Designing a minibinder against a ProQ/FinO domain protein

The binder in this example covers a surface formed by several helices and an N-terminal loop of a ProQ/FinO domain-containing protein from the Rhizobium/Agrobacterium group. Aromatic and aliphatic side chains share this surface with arginines and lysines. The structures and binding effects described here may be plausible, but all are computed, not measured.

Target sequence: MNDTTTKPLSPWKASRGTIKVDRYSLEAAKAVNALLNEPIAVLPSAEGETVLPFRIGINIGIEKRLRPDAALPDLRKALRCYTHSAAYLYATAQPDALRHDIDGKACEPVSEGDRLNARQSFLLVQERRKQRRQQRQSEDSAQNQADRSVKSSPAASS

Starting binder, 77 residues: SYDGLDDAGLQDLFLYGFRRFKAGDDAATRAFAASISENVLDRLQDVFKKYAKDLAPYVSYSEGEEFLDYLMYLKSD

Predicted starting complex, target first:
Amino acid sequence: MNDTTTKPLSPWKASRGTIKVDRYSLEAAKAVNALLNEPIAVLPSAEGETVLPFRIGINIGIEKRLRPDAALPDLRKALRCYTHSAAYLYATAQPDALRHDIDGKACEPVSEGDRLNARQSFLLVQERRKQRRQQRQSEDSAQNQADRSVKSSPAASS
Amino acid sequence: SYDGLDDAGLQDLFLYGFRRFKAGDDAATRAFAASISENVLDRLQDVFKKYAKDLAPYVSYSEGEEFLDYLMYLKSD
Repeated sequence: MNDTTTKPLSPWKASRGTIKVDRYSLEAAKAVNALLNEPIAVLPSAEGETVLPFRIGINIGIEKRLRPDAALPDLRKALRCYTHSAAYLYATAQPDALRHDIDGKACEPVSEGDRLNARQSFLLVQERRKQRRQQRQSEDSAQNQADRSVKSSPAASS
Repeated sequence: SYDGLDDAGLQDLFLYGFRRFKAGDDAATRAFAASISENVLDRLQDVFKKYAKDLAPYVSYSEGEEFLDYLMYLKSD
């Protein structure tokens, strides 16, 4: 077996600087804020804003800000969607990534282990996207082939 | 329009894009990402893994992975 050419994974070495929210991560962040008494500074609220990785344990403080008419499972789902987004994971994996408190203030570096974990999760997200593209292509080909079979077998099949 | 490239052509395309990335030319790197489809990017990933040894004089494995990860980020919208 070999050679996927060398593991182990290492952290990324070249920083891409600040990572801006993409469409999906912005919508996920908006969904989190919509469930809170008021928006929190650590979340992006508009295009062009920076993704700020969360401090460890930030969920406890965020959950205390849940609106009285909102459900905690909805907030937890929205938080999972945001933190598993491609932009959030890419930001967290940067070699110079910092964690931020609920006020958006940097408080500590993302550990090397967590940068590796974020990189790995980012790759899993991308692999799932690839598999969905390939499955859709496979389904399209099968449909096209079924259509051709019907049209190109005028009488031979019966 | 890179759908017709064979593996050698894809290696050349990889190196072309990688040189912009390595030079730190972010505008050129983003333009490269925009010029390729998600399917071409999938094939670049496959070619890089398959031919990493042949590419090693020009691209360290870790740098090639970082380049591909950046392209994947740029293509995720």

The binder's fourth helix lies against target residues W12, Y90, R119 and F122. Its third helix meets the target's R129, K130 and R133, and its first two helices reach target R16. Each variant is made from, and compared with, the best design so far, called the template. Edits always refer to binder positions.

The first variant is E65K+D77E. Binder E65 forms a salt bridge with target R119, while the terminal D77 only grazes target R23. The pair is predicted to bind more weakly. No reliable bound arrangement emerges, so the new contacts are unknown. Lysine may be repelled by R119, but the two edits cannot be separated.

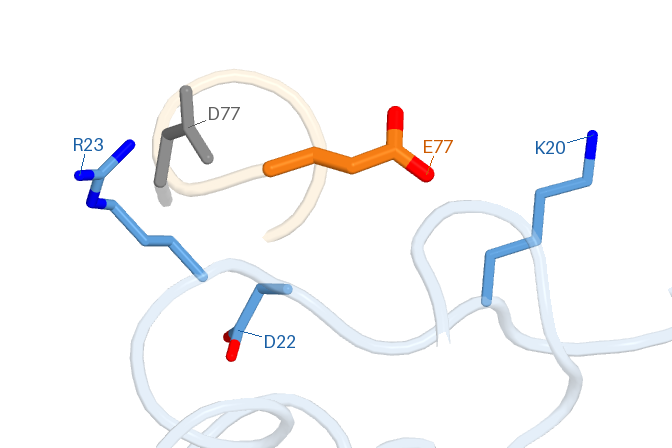
The D77E edit beside target K20, D22 and R23, with the old side chain in gray, the new one in orange and target residues in blue. Throughout, dashed lines are the polar contacts of just the one model drawn; a bond that most other predictions lack is treated as absent in the text.

S76E changes a serine at the end of the fourth helix that lightly brushes target D22, A86, Q126 and R129. The result is a predicted loss, and the binder cannot be placed with confidence. A longer, negative side chain may sit poorly near the target's acidic D22.

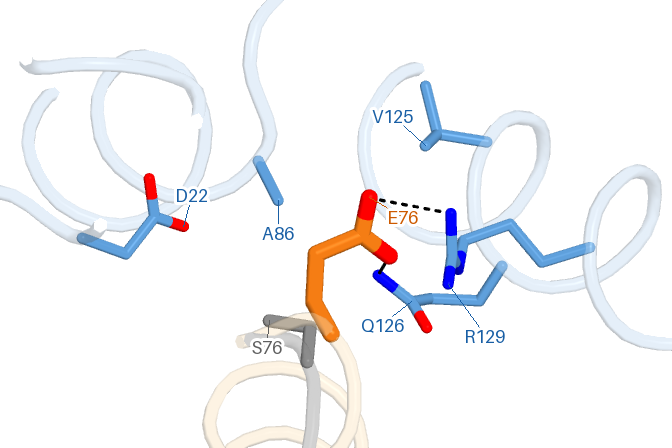
S76E among target D22, A86, Q126 and R129.

In E38N+E65A, two glutamates are replaced: E38, which pairs with target R129 and R133, and E65, the partner of target R119. Predicted binding is essentially unchanged, and the starting design remains the template. N38 still rests against R133, while A65 hardly reaches R119. These salt bridges seem to add little, as is common when charges are exposed to water.

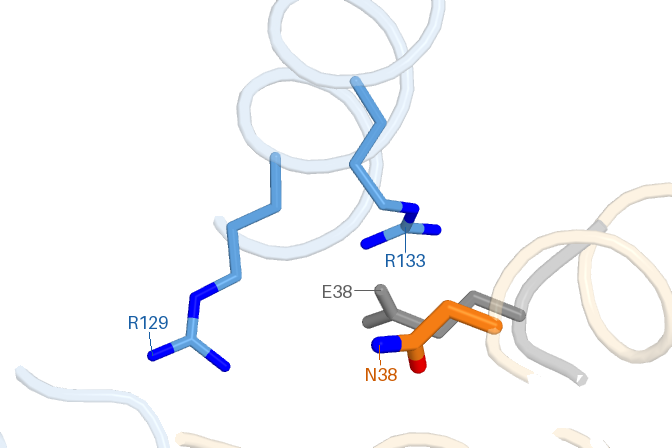
E38N next to target R129 and R133.

Next comes D54R+Y73L. D54 has no lasting contact with the target, whereas Y73 lies against target I19, A87, Y90 and F122 and hydrogen-bonds to the backbone of target K20. This variant is predicted to bind more tightly, and both edits enter the template. L73 gives up the hydrogen bond and nestles among target A86, A87, Y90 and F122, while R54 finds no steady partner. Leucine may fit this hydrophobic patch better, although a contribution from R54 cannot be excluded.

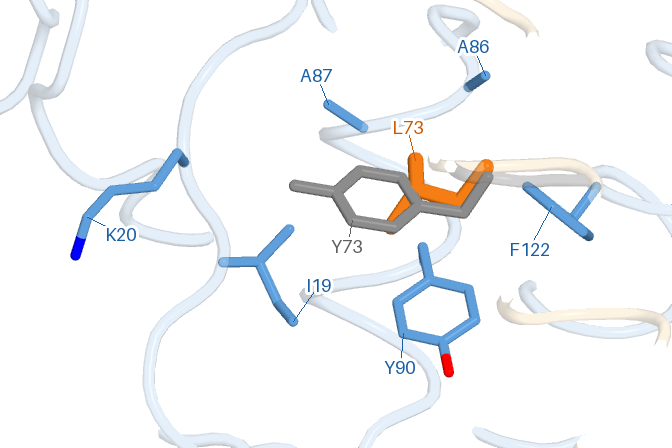
Y73L with target I19, K20, A86, A87, Y90 and F122.

D69R reverses the charge of an aspartate that hydrogen-bonds to target W12, touches the rings of W12 and F122, and forms a salt bridge with target R119. Binding is predicted to weaken. The arginine contacts target W12 and L123 but loses the hydrogen bond and puts a positive charge near R119. That exchange probably outweighs a salt bridge gained between binder D46 and target K130.

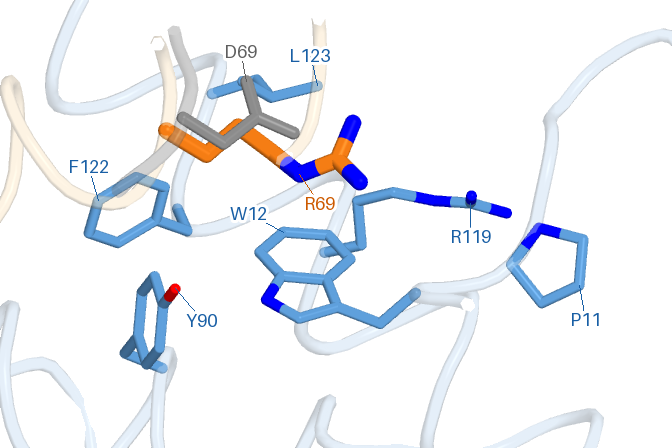
D69R near target W12, R119, F122 and L123.

S76D places an aspartate where the template's serine leans on target R129. A large predicted loss follows. D76 does form a salt bridge with R129 and touches target A86, but it also sits close to target D22, and binder D26 loses its bridge to target R16. Repulsion from D22 would explain why both acidic replacements fare poorly here.

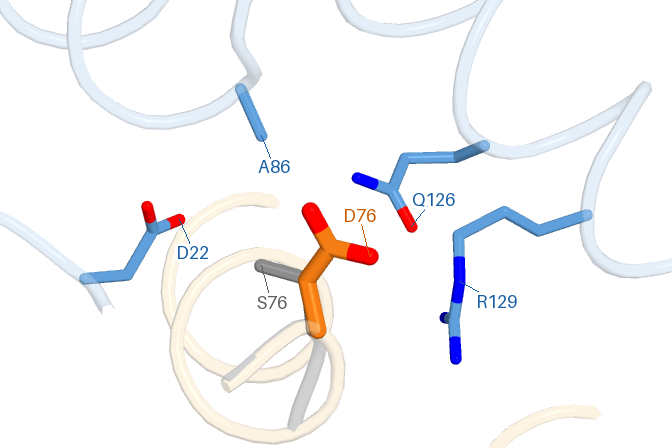
S76D with target D22, A86, Q126 and R129.

D69E adds one methylene group to the aspartate that contacts target W12, R119 and F122. The variant is predicted to bind much more tightly and becomes the template. E69 keeps the W12 hydrogen bond and the R119 salt bridge, and now lies against target L123 instead of F122. Binder S76 also gains a hydrogen bond to target Q126. The extra reach probably lets the same charge meet its partners with better geometry.

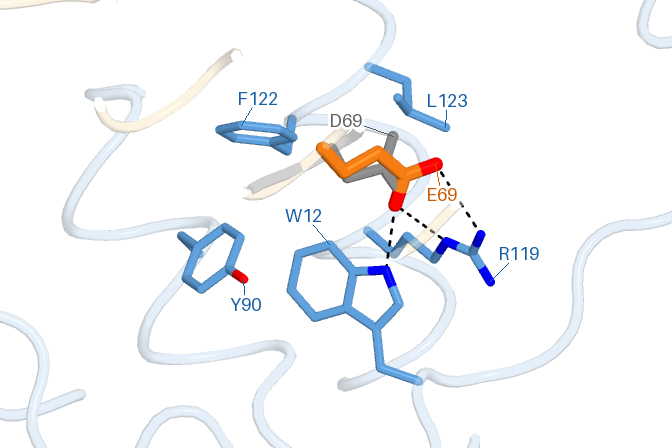
D69E surrounded by target W12, Y90, R119, F122 and L123.

With E65W, a large aromatic ring replaces the glutamate paired with target R119. Predicted binding stays about level, so the template keeps E65. The tryptophan rests on target L123 and binder E69 draws against R119, but binder E66, Y70 and L73 lose contacts with target A14, Y90 and A86, respectively. These changes may roughly cancel.

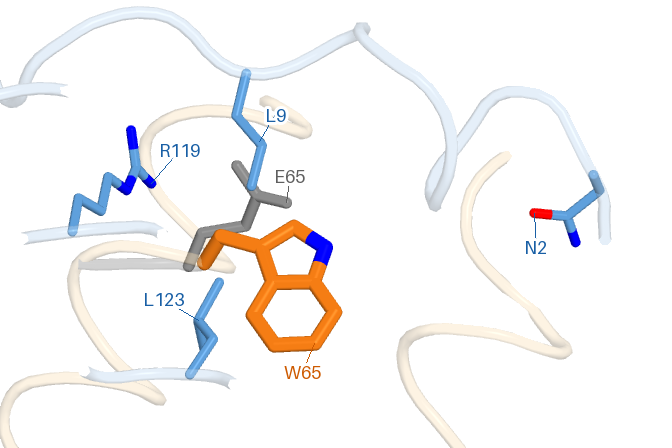
E65W beside target L9, R119 and L123.

E38D+L73Y shortens the glutamate that bridges to target R129 and R133, and restores tyrosine where leucine touches target A86, A87, Y90 and F122. The combination is predicted to bind more weakly. D38 touches R133 without either bridge, and Y73 recovers its hydrogen bond to the target's K20 backbone. Meanwhile binder E66 loses its bond to target A14, and binder S76 switches from target Q126 to D22. Since the bridges at position 38 appeared dispensable earlier, tyrosine is the likelier cause, though it is not tested alone.

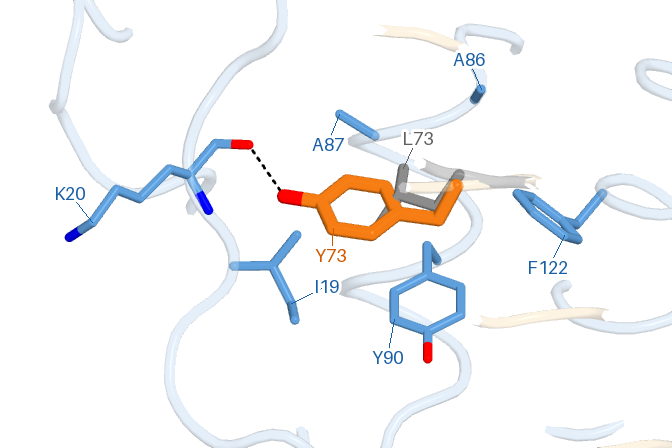
L73Y with target I19, K20, A86, A87, Y90 and F122.

Q45Y alters a third-helix glutamine that makes no consistent contact with the target. The prediction shows no appreciable change, and the edit is not kept. Tyrosine finds no steady partner either, which probably explains the indifference.

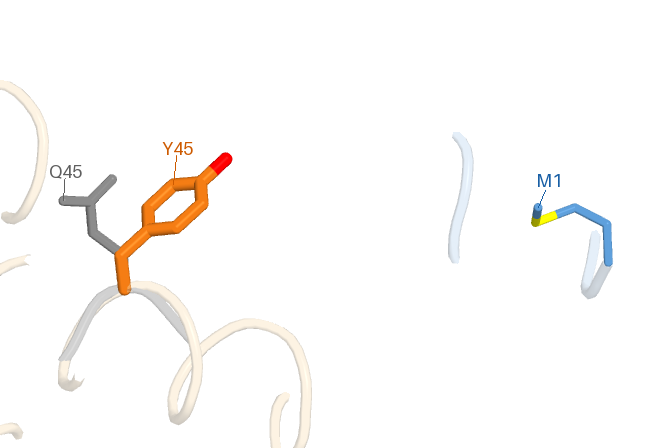
Q45Y and target M1.

E66F+L73V edits two positions on the fourth helix. E66 lies against target W12 and hydrogen-bonds to the backbone of target K13 and A14, while L73 occupies the hydrophobic patch. The predicted loss is large. F66 spreads over target W12, A14, S15, R16 and Y90, but its ring cannot replace those hydrogen bonds. The shorter V73 no longer reaches target A86, and binder S76 loses its bond to target Q126. Either edit may be responsible, but broader contact at position 66 does not make up the deficit.

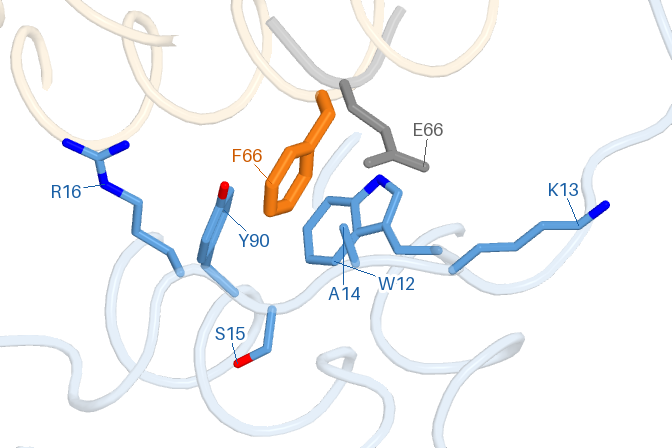
E66F alongside target W12, K13, A14, S15, R16 and Y90.

E66Y+E69I replaces both glutamates that touch target W12, one bonded to the target's K13 and A14 backbone, the other to W12 itself and R119. This variant is predicted to bind far more weakly, and no dependable complex is obtained. Removing both carboxylates plausibly releases the binder's hold on the target loop, although the share of each edit is unknown.

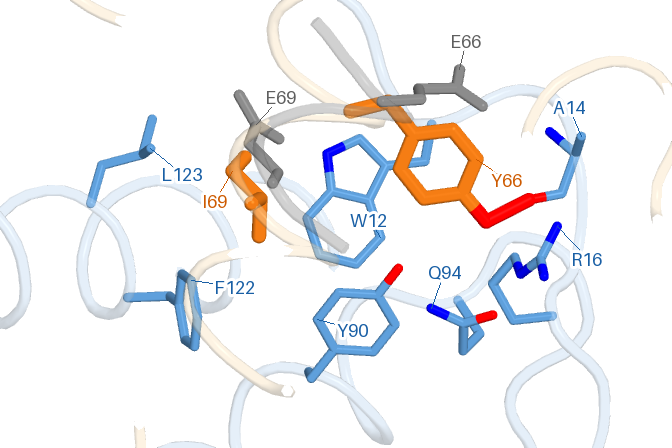
E66Y+E69I with target W12, A14, R16, Y90, F122 and L123.

In K49H+S76A, the lysine has no regular target partner, and the serine hydrogen-bonds to target Q126. Together the edits give a predicted loss. H49 also lacks a partner, A76 only skims target Q126 and R129, and the bridge from binder D26 to target R16 disappears. The missing serine hydrogen bond could matter, but so could an indirect effect of K49H.

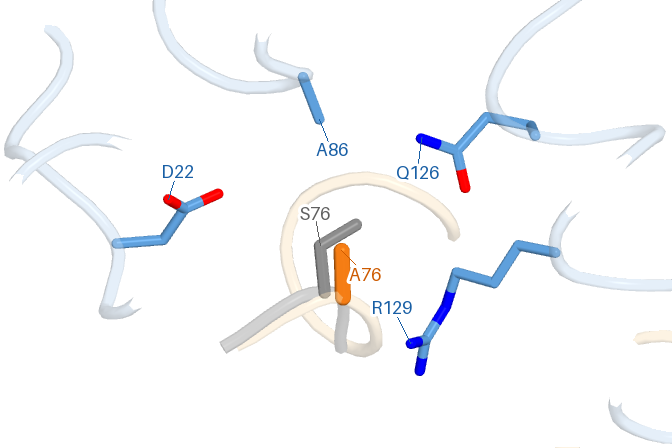
S76A near target D22, A86, Q126 and R129.

F21S puts a small polar residue in the first helix, where phenylalanine lies against target R16. The outcome is a predicted gain, and the edit joins the template. S21 hydrogen-bonds to R16, although binder D26 loses its salt bridge to that arginine. The charged end of R16 may be better served by a polar neighbor than by a bulky ring.

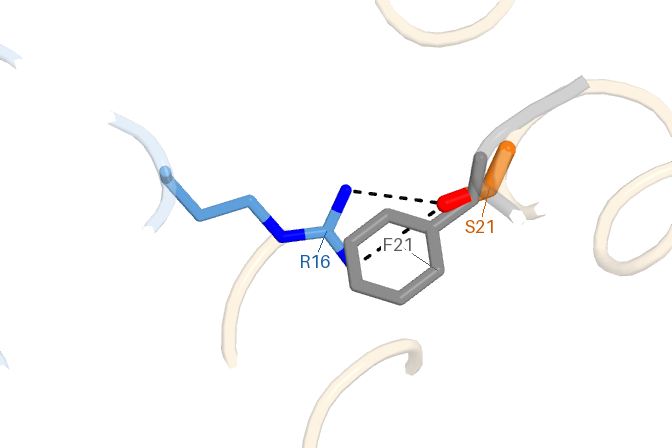
F21S beside target R16.

S21E then exchanges that serine, with its hydrogen bond to target R16, for glutamate. The two designs are predicted to bind about equally, so serine stays. E21 forms a salt bridge with R16, suggesting that either polar interaction serves and that a full charge adds little.

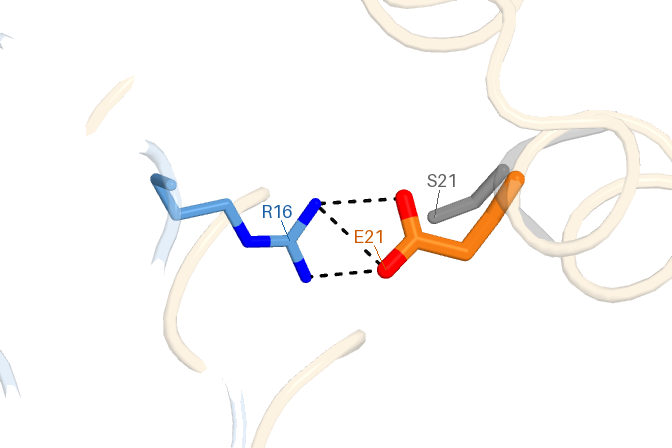
S21E beside target R16.

L73S replaces the leucine, which in this template touches target I19, A86, A87, Y90 and F122. The variant is predicted to bind more weakly. Serine retains only the contacts with Y90 and F122. Because the edit stands alone, it is the clearest indication that this patch needs nonpolar bulk.

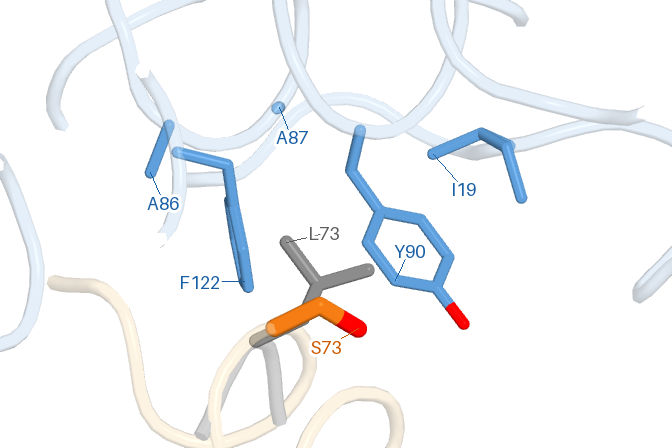
L73S among target I19, A86, A87, Y90 and F122.

S76A is now made by itself, in a template whose serine only brushes target D22, A86, Q126 and R129. Predicted binding hardly moves, and the template is retained. Alanine makes similarly faint contact with A86, Q126 and R129. Here the serine has no hydrogen bond to lose, so the earlier result for K49H+S76A could reflect either the different template or the histidine.

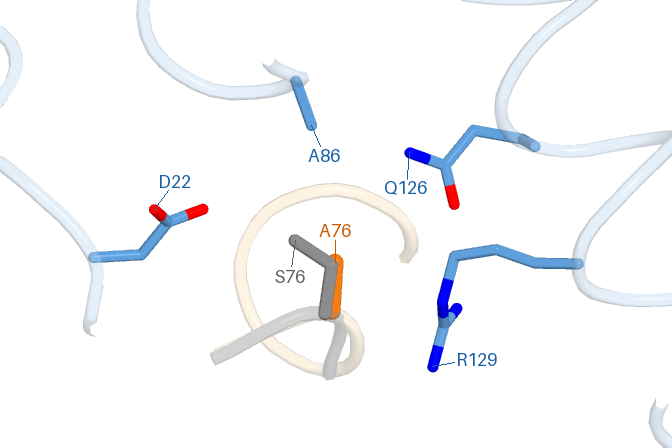
S76A with target D22, A86, Q126 and R129.

The best design overall carries F21S+D54R+D69E+Y73L. It is predicted to bind much more tightly than the starting binder, and its interface is modelled with confidence.

Final sequence: SYDGLDDAGLQDLFLYGFRRSKAGDDAATRAFAASISENVLDRLQDVFKKYAKRLAPYVSYSEGEEFLEYLMLLKSD

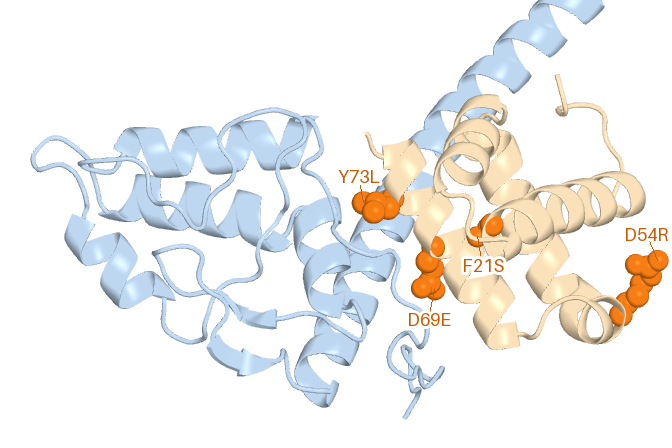
The whole final complex, with the target in pale blue, the binder in pale orange and the side chains that differ from the start as orange spheres.

The predictions favor a binder whose fourth helix carries the interface with a mix of acidic and hydrophobic side chains. The clearest preference is for glutamate at position 69, where it joins target W12 and R119 and does much better than the shorter aspartate. Leucine is favored at 73, against the target patch around A87, Y90 and F122. Glutamate at 66 appears suited to the backbone of the target loop, although it is only ever changed alongside another residue. Binder Y70 and M72 add packing, but their alternatives are untested.

Around this center, the predictions favor a polar partner for target R16 at position 21 and a small, uncharged residue at 76. The salt bridges from positions 38 and 65 seem optional. The changes to avoid are an acid at 76 near target D22, a positive charge near target R119 at 69 and perhaps 65, and serine at 73. Paired edits also caution, less firmly, against aromatic rings at 66, isoleucine at 69, and valine or tyrosine at 73.